# Fitting a minibinder to an ABC transporter from Micrococcales

A phenylalanine on one helix of the target, an ABC transporter from Micrococcales, offers its ring to leucine and tyrosine side chains of a 64-residue minibinder. Elsewhere, the site presents methionines, other aromatic rings and charged loops. All structures and binding effects described here come from computation, and none has been measured in a laboratory.

Target sequence: MIDLDGVTYCYPGNDTAVVADLHLQIPAGSVTAMVGPSGCGKSTLLYLAGLMLTPHTGRISLHGQRVDTLRDAERSRLRAQSIGFVFQDAMLDPRRSVLGNVIEGALFAGIPPPQATRYAHELLEHVGMAPKAGSTVRDLSGGQAQRVALCRALVKDPTVLLADEPTGNLDATSGSQVVERLLERAHLHEAAVLVVTHDEELARRCDRILRWEGRGVRAHAAA

Starting binder sequence: MRRRRGGLSKKEARKELRRLEKQYKEFLKGNPDPDSSFFSNPKFLPFFFFFIFEISLLKNYLEN

Folding the sequences together gives this model.
Amino acid sequence: MIDLDGVTYCYPGNDTAVVADLHLQIPAGSVTAMVGPSGCGKSTLLYLAGLMLTPHTGRISLHGQRVDTLRDAERSRLRAQSIGFVFQDAMLDPRRSVLGNVIEGALFAGIPPPQATRYAHELLEHVGMAPKAGSTVRDLSGGQAQRVALCRALVKDPTVLLADEPTGNLDATSGSQVVERLLERAHLHEAAVLVVTHDEELARRCDRILRWEGRGVRAHAAA
Amino acid sequence: MRRRRGGLSKKEARKELRRLEKQYKEFLKGNPDPDSSFFSNPKFLPFFFFFIFEISLLKNYLEN
Repeated sequence: MIDLDGVTYCYPGNDTAVVADLHLQIPAGSVTAMVGPSGCGKSTLLYLAGLMLTPHTGRISLHGQRVDTLRDAERSRLRAQSIGFVFQDAMLDPRRSVLGNVIEGALFAGIPPPQATRYAHELLEHVGMAPKAGSTVRDLSGGQAQRVALCRALVKDPTVLLADEPTGNLDATSGSQVVERLLERAHLHEAAVLVVTHDEELARRCDRILRWEGRGVRAHAAA
Repeated sequence: MRRRRGGLSKKEARKELRRLEKQYKEFLKGNPDPDSSFFSNPKFLPFFFFFIFEISLLKNYLEN
């Protein structure tokens, strides 16, 4: 579970909080979609939950452990071991193969190379990318690249998965495949999954929908 | 020490960290001085946080 309790954050040089007195719980075992108007507030929520930002006030807890007061080394260990992040652009390393990009996620989590390789192959098979495991990433379509980036985030079996517009550059078929993998990770592995998106159709396929309104959130009934 | 197939040696990881830190510094130089407009720009924030996230993973790997 991701738990934000009275969280406020302002970027440097800005007098207006992008997140103000936010109370929010993202349960494990479900995919929560955050929808709402364009702006940096929704993404800032992801950066706060990903321990890349420290709130000015309030507290953040992951699975009942308070994490906003941890030192940098401890936060980096949590990111490496427990937090998967899918950015809007896949941001794959062109110097590594498809398989090499996925393995990296497991290695940084401390997973031994034989296991890292096995998990990476299993994930690539599951997203239909096994035939390209040895290939360079330069030849991938946007949808293929994003599926590889998703595998990289998943290979360590994170307990928290954060996704920023993970289908924003994808066609409907590729986007559906990404959503299905997010749902599977939450449902079968008990991950807490938060997706920020402007795509209402994608959001309706998630377990929960929250609507970002200004600097806060309005809960929306599941369909 | 010899690198296991499919893994990353500490020497390779340190070289990679230096490369990413150089790219991060170059990314910062290519943008306006950090101010409220920088942190409000949706085109820059994802890359800024991508570098922060990746650099932290490598630093953790090298320390453990």

The binder's fourth helix supplies most of the starting interface. Each trial applies several changes to the running best, initially the starting design, and is compared with it. Changed residues always belong to the binder.

## Trial 1: p.Phe49Ile + p.Glu54Asp + p.Leu58Phe

All three changes lie in the fourth helix. Phe49 rests against target Tyr47, Met52 and Leu53, Glu54 sits near the similarly charged target Glu104, and Leu58 meets target Phe108.

Predicted affinity falls sharply, and the variant has no reliable placement on the target. Branched isoleucine may fit poorly in place of a flat ring, and aspartate tends to weaken helices, but the effects cannot be separated.

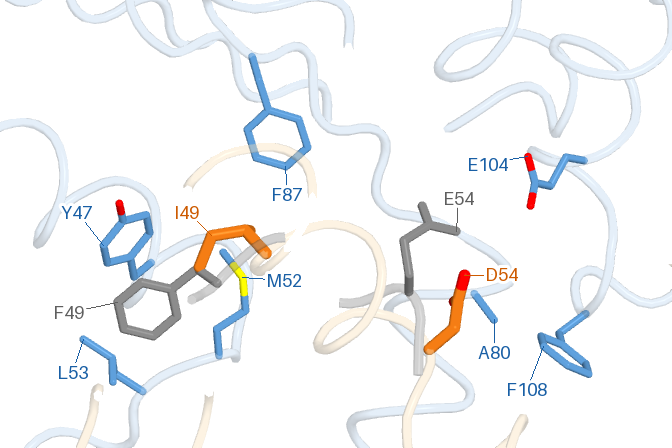
Changes p.Phe49Ile + p.Glu54Asp near target Tyr47, Met52 and Glu104, with old side chains gray, new ones orange and target residues blue. In every panel, a dashed line is a polar contact in that particular model; some don't hold up in repeat predictions, and the text doesn't count them.

## Trial 2: p.Leu45Ile + p.Phe47Tyr + p.Phe49Ser

In the same helix, Leu45 grazes target Tyr11, Cys40 and Tyr47, Phe47 lies on target Met91, and Phe49 covers the patch around target Met52.

The variant ranks far lower, and its contacts are uncertain. A plausible cause is that small, polar serine leaves the hydrophobic patch uncovered.

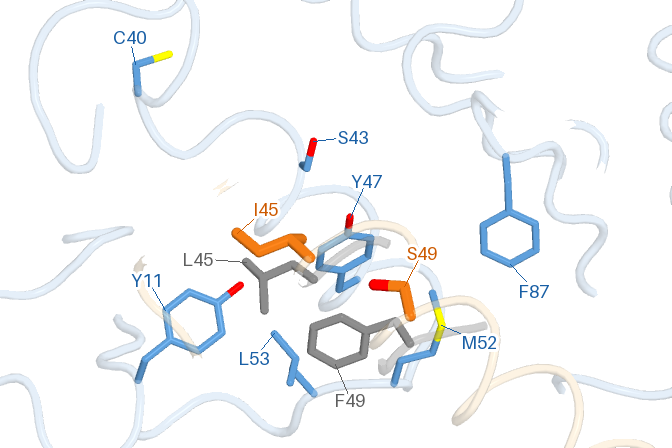
Changes p.Leu45Ile + p.Phe49Ser near target Tyr11, Cys40, Tyr47 and Met52.

## Trial 3: p.Phe49Gly + p.Phe53Leu + p.Asn60Asp

One helical turn beyond Phe49, Phe53 nestles among target Met52, Arg79, Phe85 and Phe87. Asn60 touches target Ser76, Arg77 and Ala80.

The combination is predicted to be strongly deleterious, with no dependable bound structure. Removing neighboring rings probably strips away central packing, while glycine may also loosen the helix.

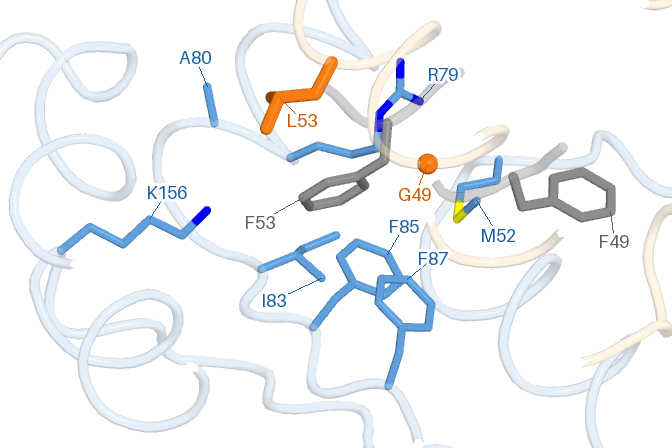
Changes p.Phe49Gly + p.Phe53Leu near target Met52, Arg79, Phe85 and Phe87.

## Trial 4: p.Glu16Leu + p.Ile52Val + p.Tyr61Met

Glu16, in the second helix, forms a salt bridge with target Arg95 while lying close to target Asp93. In the fourth helix, Ile52 contacts target Met52 and Tyr61 contacts target Phe108.

This design comes out behind in the prediction, and its position is unresolved. Leucine cannot form the salt bridge and the other replacements offer less packing surface, so any of them could contribute.

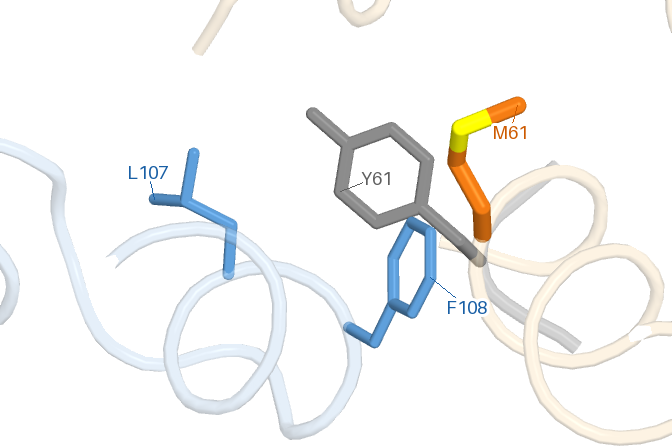
Change p.Tyr61Met near target Leu107 and Phe108.

## Trial 5: p.Leu8Gly + p.Phe39Trp + p.Phe49Tyr

Two loop residues change: Leu8, which leans on target Phe108, and Phe39, which lies against target Tyr11 and Pro12. Phe49, beside target Met52 and Leu53, acquires a hydroxyl.

The variant is predicted to bind worse and yields no trustworthy contacts. Burying that hydroxyl may be costly, although losing the leucine or enlarging residue 39 could matter as much.

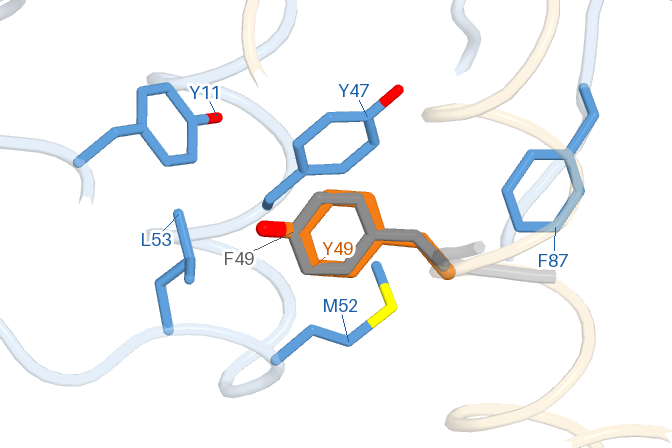
Change p.Phe49Tyr near target Tyr47, Met52 and Leu53.

## Trial 6: p.Gly6Ile + p.Ser36Asn + p.Phe39Arg

Gly6, in the first helix, skims target Ile103, Leu107 and Pro113. Ser36, in the third, touches target Asn14, and Phe39 meets Tyr11 and Pro12 of the same target loop.

The set is predicted to be neutral and is not kept. Ile6 settles against target Ile103, Asn36 brushes target Pro12, and Arg39 shifts to target Asn14, while binder Phe53 loses target Phe87. Position 39 apparently does not require a ring, though gains and losses may cancel.

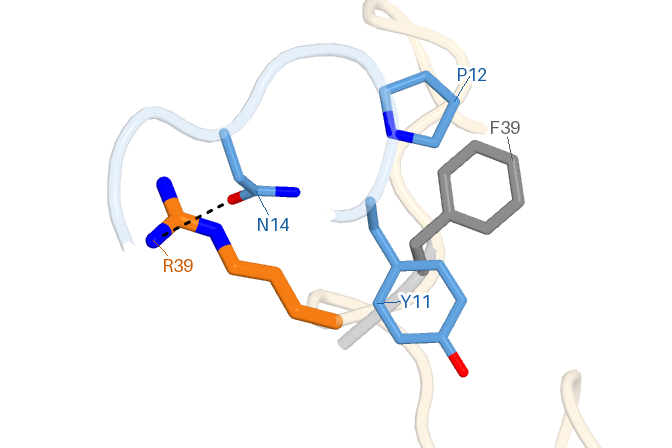
Change p.Phe39Arg near target Tyr11, Pro12 and Asn14.

## Trial 7: p.Lys10Ile + p.Phe39Glu + p.Asn64Gln

Lys10, in the second helix, and the terminal Asn64 make no lasting target contact. Phe39 lies on target Tyr11 and Pro12.

Predicted affinity falls, and no clear binding arrangement emerges. A negative charge may suit this target loop poorly, but the other changes could act through the binder's fold.

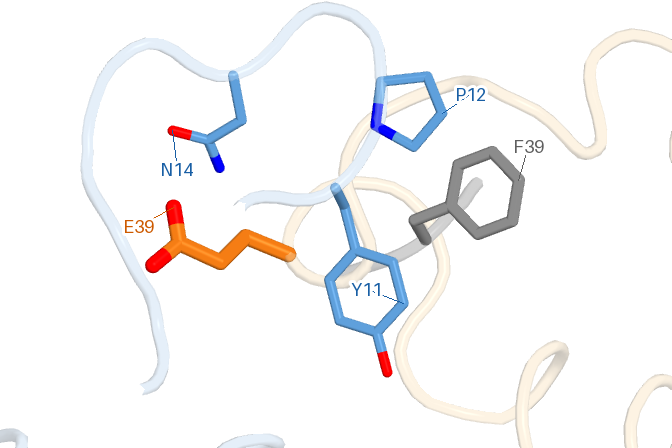
Change p.Phe39Glu, superimposed on the earlier design's pose, near target Tyr11, Pro12 and Asn14.

## Trial 8: p.Pro46Ser + p.Phe47Ser + p.Phe50His

Early in the fourth helix, Pro46 lightly touches target Tyr47, Phe87 and Met91. Phe47 and Phe50 both rest on target Met91, and Phe50 also reaches target Phe87.

Predicted affinity rises greatly, and all three changes enter the running best. Ser46 makes a backbone hydrogen bond with target Tyr47, Ser47 only grazes target Met91, and His50 fits against target Phe87, Ala90 and Met91. Binder Pro42 and Leu45 gain contact with target Cys40, and binder Glu54 is no longer close to target Glu104. Less favorably, binder Lys15 approaches target Arg95, and binder Asn60 loses target Ala80.

Replacing proline may let the helix seat better, while histidine keeps a ring but adds polarity beside a partly polar target loop. No single change can be credited.

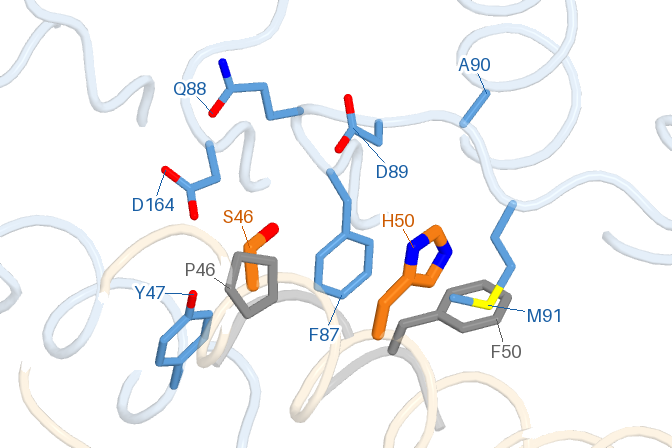
Changes p.Pro46Ser + p.Phe50His near target Tyr47, Phe87, Ala90 and Met91.

## Trial 9: p.Met1Leu + p.Leu8Ala + p.Leu57Phe

Met1 has no steady partner. Leu8 and the fourth helix's Leu57 converge on target Phe108, with Leu57 also beside target Ala80.

The variant comes out far behind in the prediction and cannot be placed reliably. Alanine may be too short to reach the target ring, and phenylalanine may crowd a space that accommodates leucine.

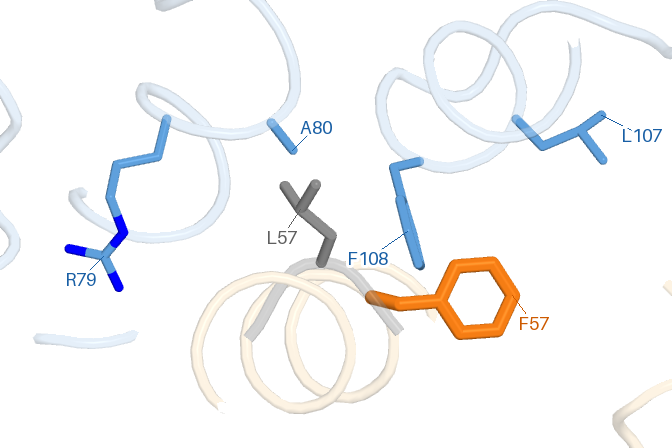
Change p.Leu57Phe near target Arg79, Ala80, Leu107 and Phe108.

## Trial 10: p.Lys15Gln + p.Arg19Met + p.Tyr61Glu

In the second helix, Lys15 and Arg19 hold positive charges near target Arg95, and Arg19 touches target Pro94. Tyr61 covers target Leu107 and Phe108.

The design is predicted to bind much worse, and its geometry is uncertain. Any relief of repulsion is probably outweighed by placing charged glutamate against hydrophobic side chains.

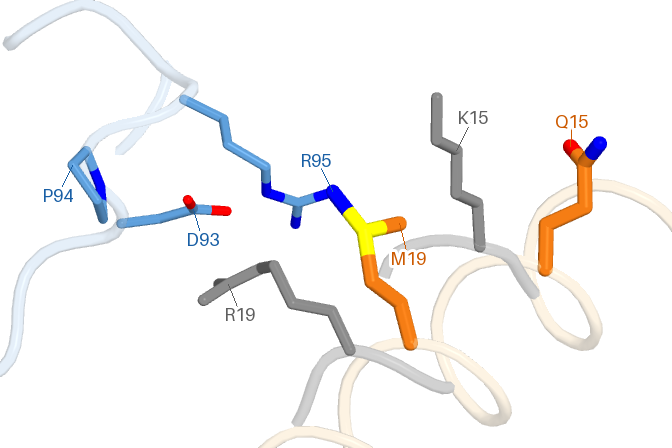
Changes p.Lys15Gln + p.Arg19Met near target Asp93, Pro94 and Arg95.

## Trial 11: p.Tyr24Leu + p.Phe39Gln + p.Asn60Tyr

Tyr24, in the second helix, has no persistent target contact. Phe39 sits on target Tyr11 and Pro12, and Asn60 touches target Ser76.

The set is predicted to be beneficial, and all three changes are carried forward. Gln39 hydrogen-bonds to the backbone of target Tyr11 and Thr16 and lies against target Tyr11, Asn14 and Val18. Tyr60 spreads across target Ser76, Arg77 and Ala80 and hydrogen-bonds to target Gln81. Binder Phe38 gains contact with target Tyr11, while Leu24 remains without a partner. Gln39 and Tyr60 each combine packing with hydrogen bonding, so either could explain the gain.

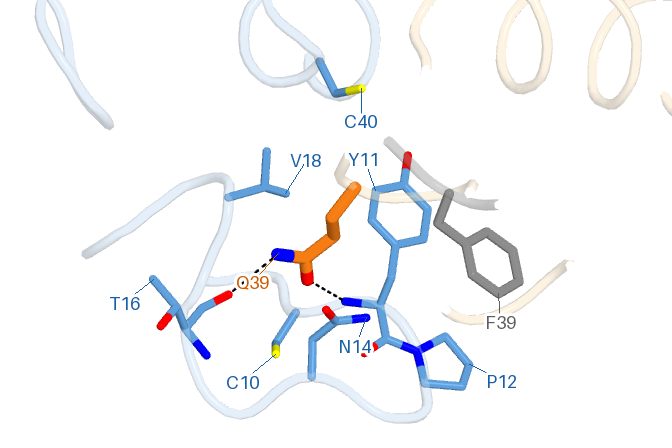
Change p.Phe39Gln near target Tyr11, Asn14, Thr16 and Val18.

## Trial 12: p.Asp35Ser + p.Ser36Gly + p.Phe51Tyr

In the third helix, Asp35 touches target Pro12, while Ser36 now lacks a steady contact. Phe51, in the fourth, rests on target Met91.

Predicted affinity is essentially unchanged, so the running best stands. Ser35 makes a backbone hydrogen bond with target Asn14, Gly36 stays free, and Tyr51 retains target Met91. The preserved ring probably does the same job as before.

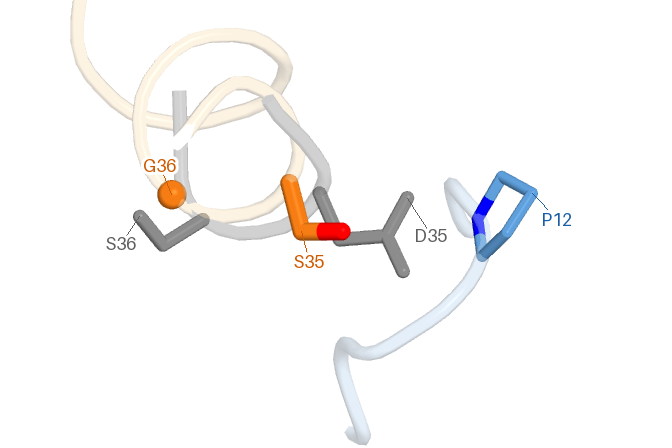
Changes p.Asp35Ser + p.Ser36Gly near target Pro12.

## Trial 13: p.Ser36Gly + p.Ser40Asn + p.Phe51Tyr

The loop residue Ser40 brushes target Cys40. As before, Ser36 has no regular partner and Phe51 meets target Met91.

The variant ranks about level and is set aside. Gly36 and Asn40 skim target Asn14 and Cys40, respectively, and Tyr51 stays on target Met91. Binder Gln39 loses its hydrogen bonds to the target backbone, which suggests that they are not essential.

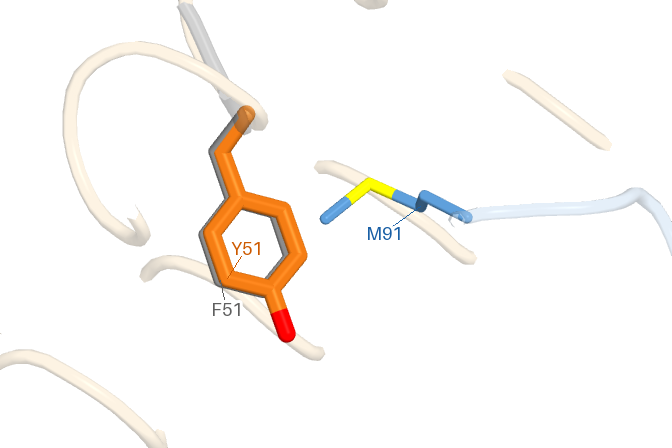
Change p.Phe51Tyr near target Met91.

## Trial 14: p.Leu8Met + p.Ser46Val + p.Tyr60Leu

Leu8 now contacts target Arg96, Glu104 and Phe108, while Ser46 only grazes target Tyr47, Phe87 and Asp164. Tyr60 lies along the target helix from Ser76 to Gln81.

Predicted affinity falls steeply, leaving no credible bound arrangement. Leucine cannot reproduce tyrosine's flat face or hydrogen bond, a possible cause alongside altered fit at positions 8 and 46.

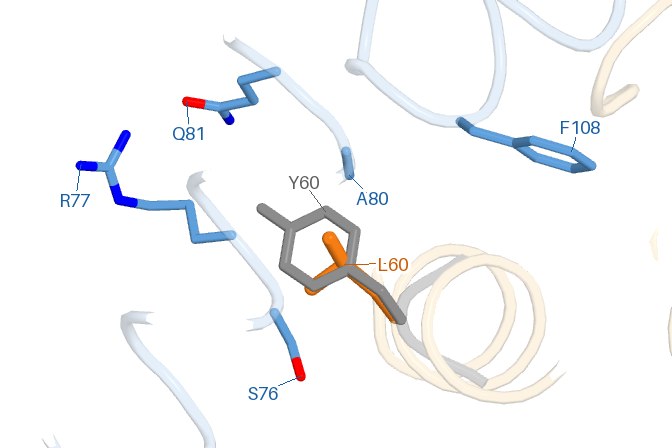
Change p.Tyr60Leu, superimposed on the earlier design's pose, near target Ser76, Arg77, Ala80 and Gln81.

## Trial 15: p.Glu12Pro + p.Phe51Tyr + p.Tyr60Lys

Glu12, in the second helix, makes glancing contact with target Arg96. Phe51 touches target Met91, and Tyr60 lies against target Ser76, Arg77 and Ala80.

The design ranks far lower, with its contacts unresolved. Since p.Phe51Tyr is tolerated in trials 12 and 13, the other changes are likelier causes: proline may disrupt its helix, and lysine brings positive charge toward target Arg77.

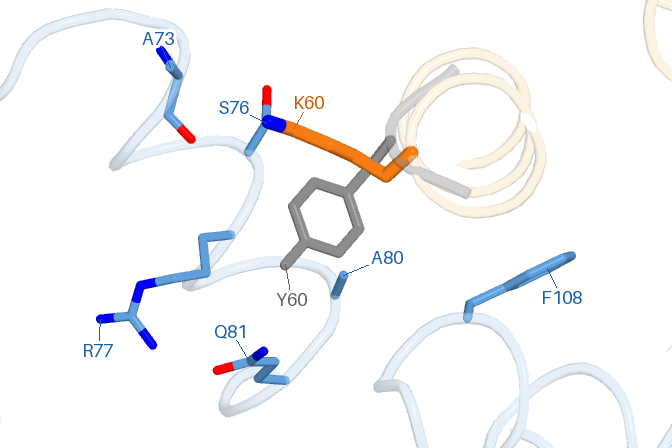
Change p.Tyr60Lys, superimposed on the earlier design's pose, near target Ser76, Arg77, Ala80 and Gln81.

## Trial 16: p.Arg5Tyr + p.Lys15Thr + p.Phe49Met

Arg5, in the first helix, skims target Thr117, and Lys15 lies against target Arg95. Phe49 contacts target Tyr11, Tyr47, Met52 and Leu53.

The combination is predicted to be neutral and is not adopted. Met49 keeps those partners except target Tyr11. Tyr5 grazes target Ile103 and Thr117, and Thr15 scarcely reaches target Arg95. Contact with target Cys40 passes from binder Pro42 and Leu45 to binder Gln39. Long, flexible and nonpolar, methionine appears able to stand in for the ring.

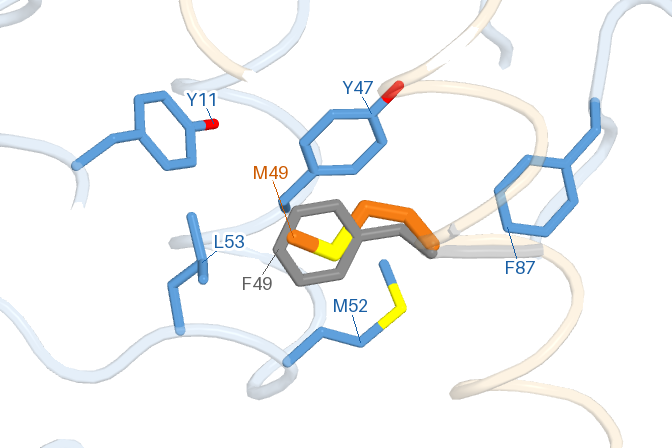
Change p.Phe49Met near target Tyr11, Tyr47, Met52 and Leu53.

## Trial 17: p.Phe49Ser + p.Phe53Val + p.Tyr60Phe

Phe49 and Phe53 share target Met52, with Phe53 also reaching target Arg79, Phe85 and Phe87. Tyr60 hydrogen-bonds to target Gln81.

The set is predicted to be strongly deleterious, and no reliable complex results. Losing both central rings is a likely explanation, so the value of the tyrosine hydroxyl remains unsettled.

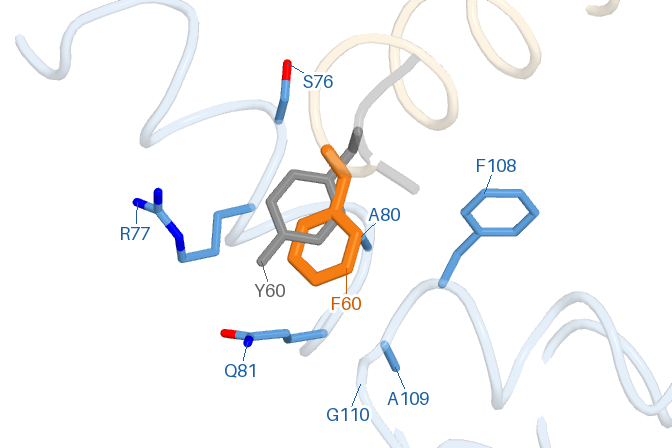
Change p.Tyr60Phe near target Ser76, Arg77, Ala80 and Gln81.

## The final design and the target's preferences

The best design overall comes from trial 11 and is predicted to bind far better than the start. It carries p.Tyr24Leu + p.Phe39Gln + p.Pro46Ser + p.Phe47Ser + p.Phe50His + p.Asn60Tyr.

Final binder sequence: MRRRRGGLSKKEARKELRRLEKQLKEFLKGNPDPDSSFQSNPKFLSSFFHFIFEISLLKYYLEN

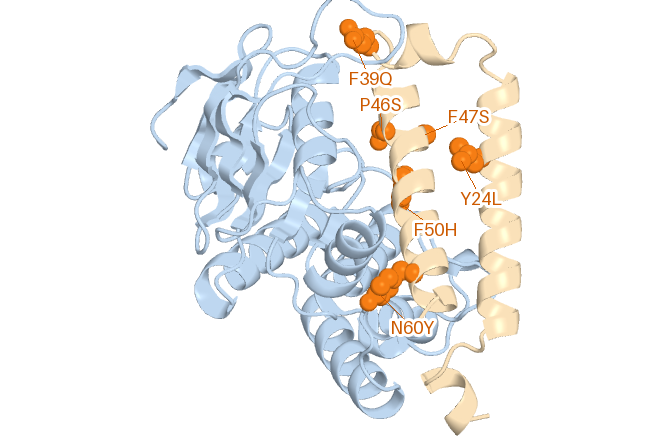
The final complex, with the target pale blue, the binder pale orange and side chains that differ from the start as orange spheres.

Because changes always come in groups, preferences at single positions are inferences. The predictions favor a fourth helix with a substantial hydrophobic face: phenylalanine or methionine at 49 and phenylalanine at 53 around target Met52, then Leu57, Leu58 and Tyr61, joined by the binder's loop residue Leu8, around target Phe108.

Around this core, they favor side chains that can hydrogen-bond. Serines at binder positions 46 and 47 accompany His50, which bonds to the backbone of target Asp89 in the final model. Binder Gln39 meets the loop around target Tyr11, binder Ser56 bonds to target Arg79, and binder Tyr60 reaches target Gln81. Binder Glu16 and Glu54 form salt bridges with target Arg95 and Arg152, respectively.

Binder positions 35, 36 and 40 appear tolerant, and 51 accepts tyrosine. The predictions argue against small, beta-branched or hydroxyl-bearing residues at 49, smaller side chains at 8 or 53, extra bulk at 57 or 58, negative charge at 39 or 61, and exchanging Tyr60 for an aliphatic or charged residue.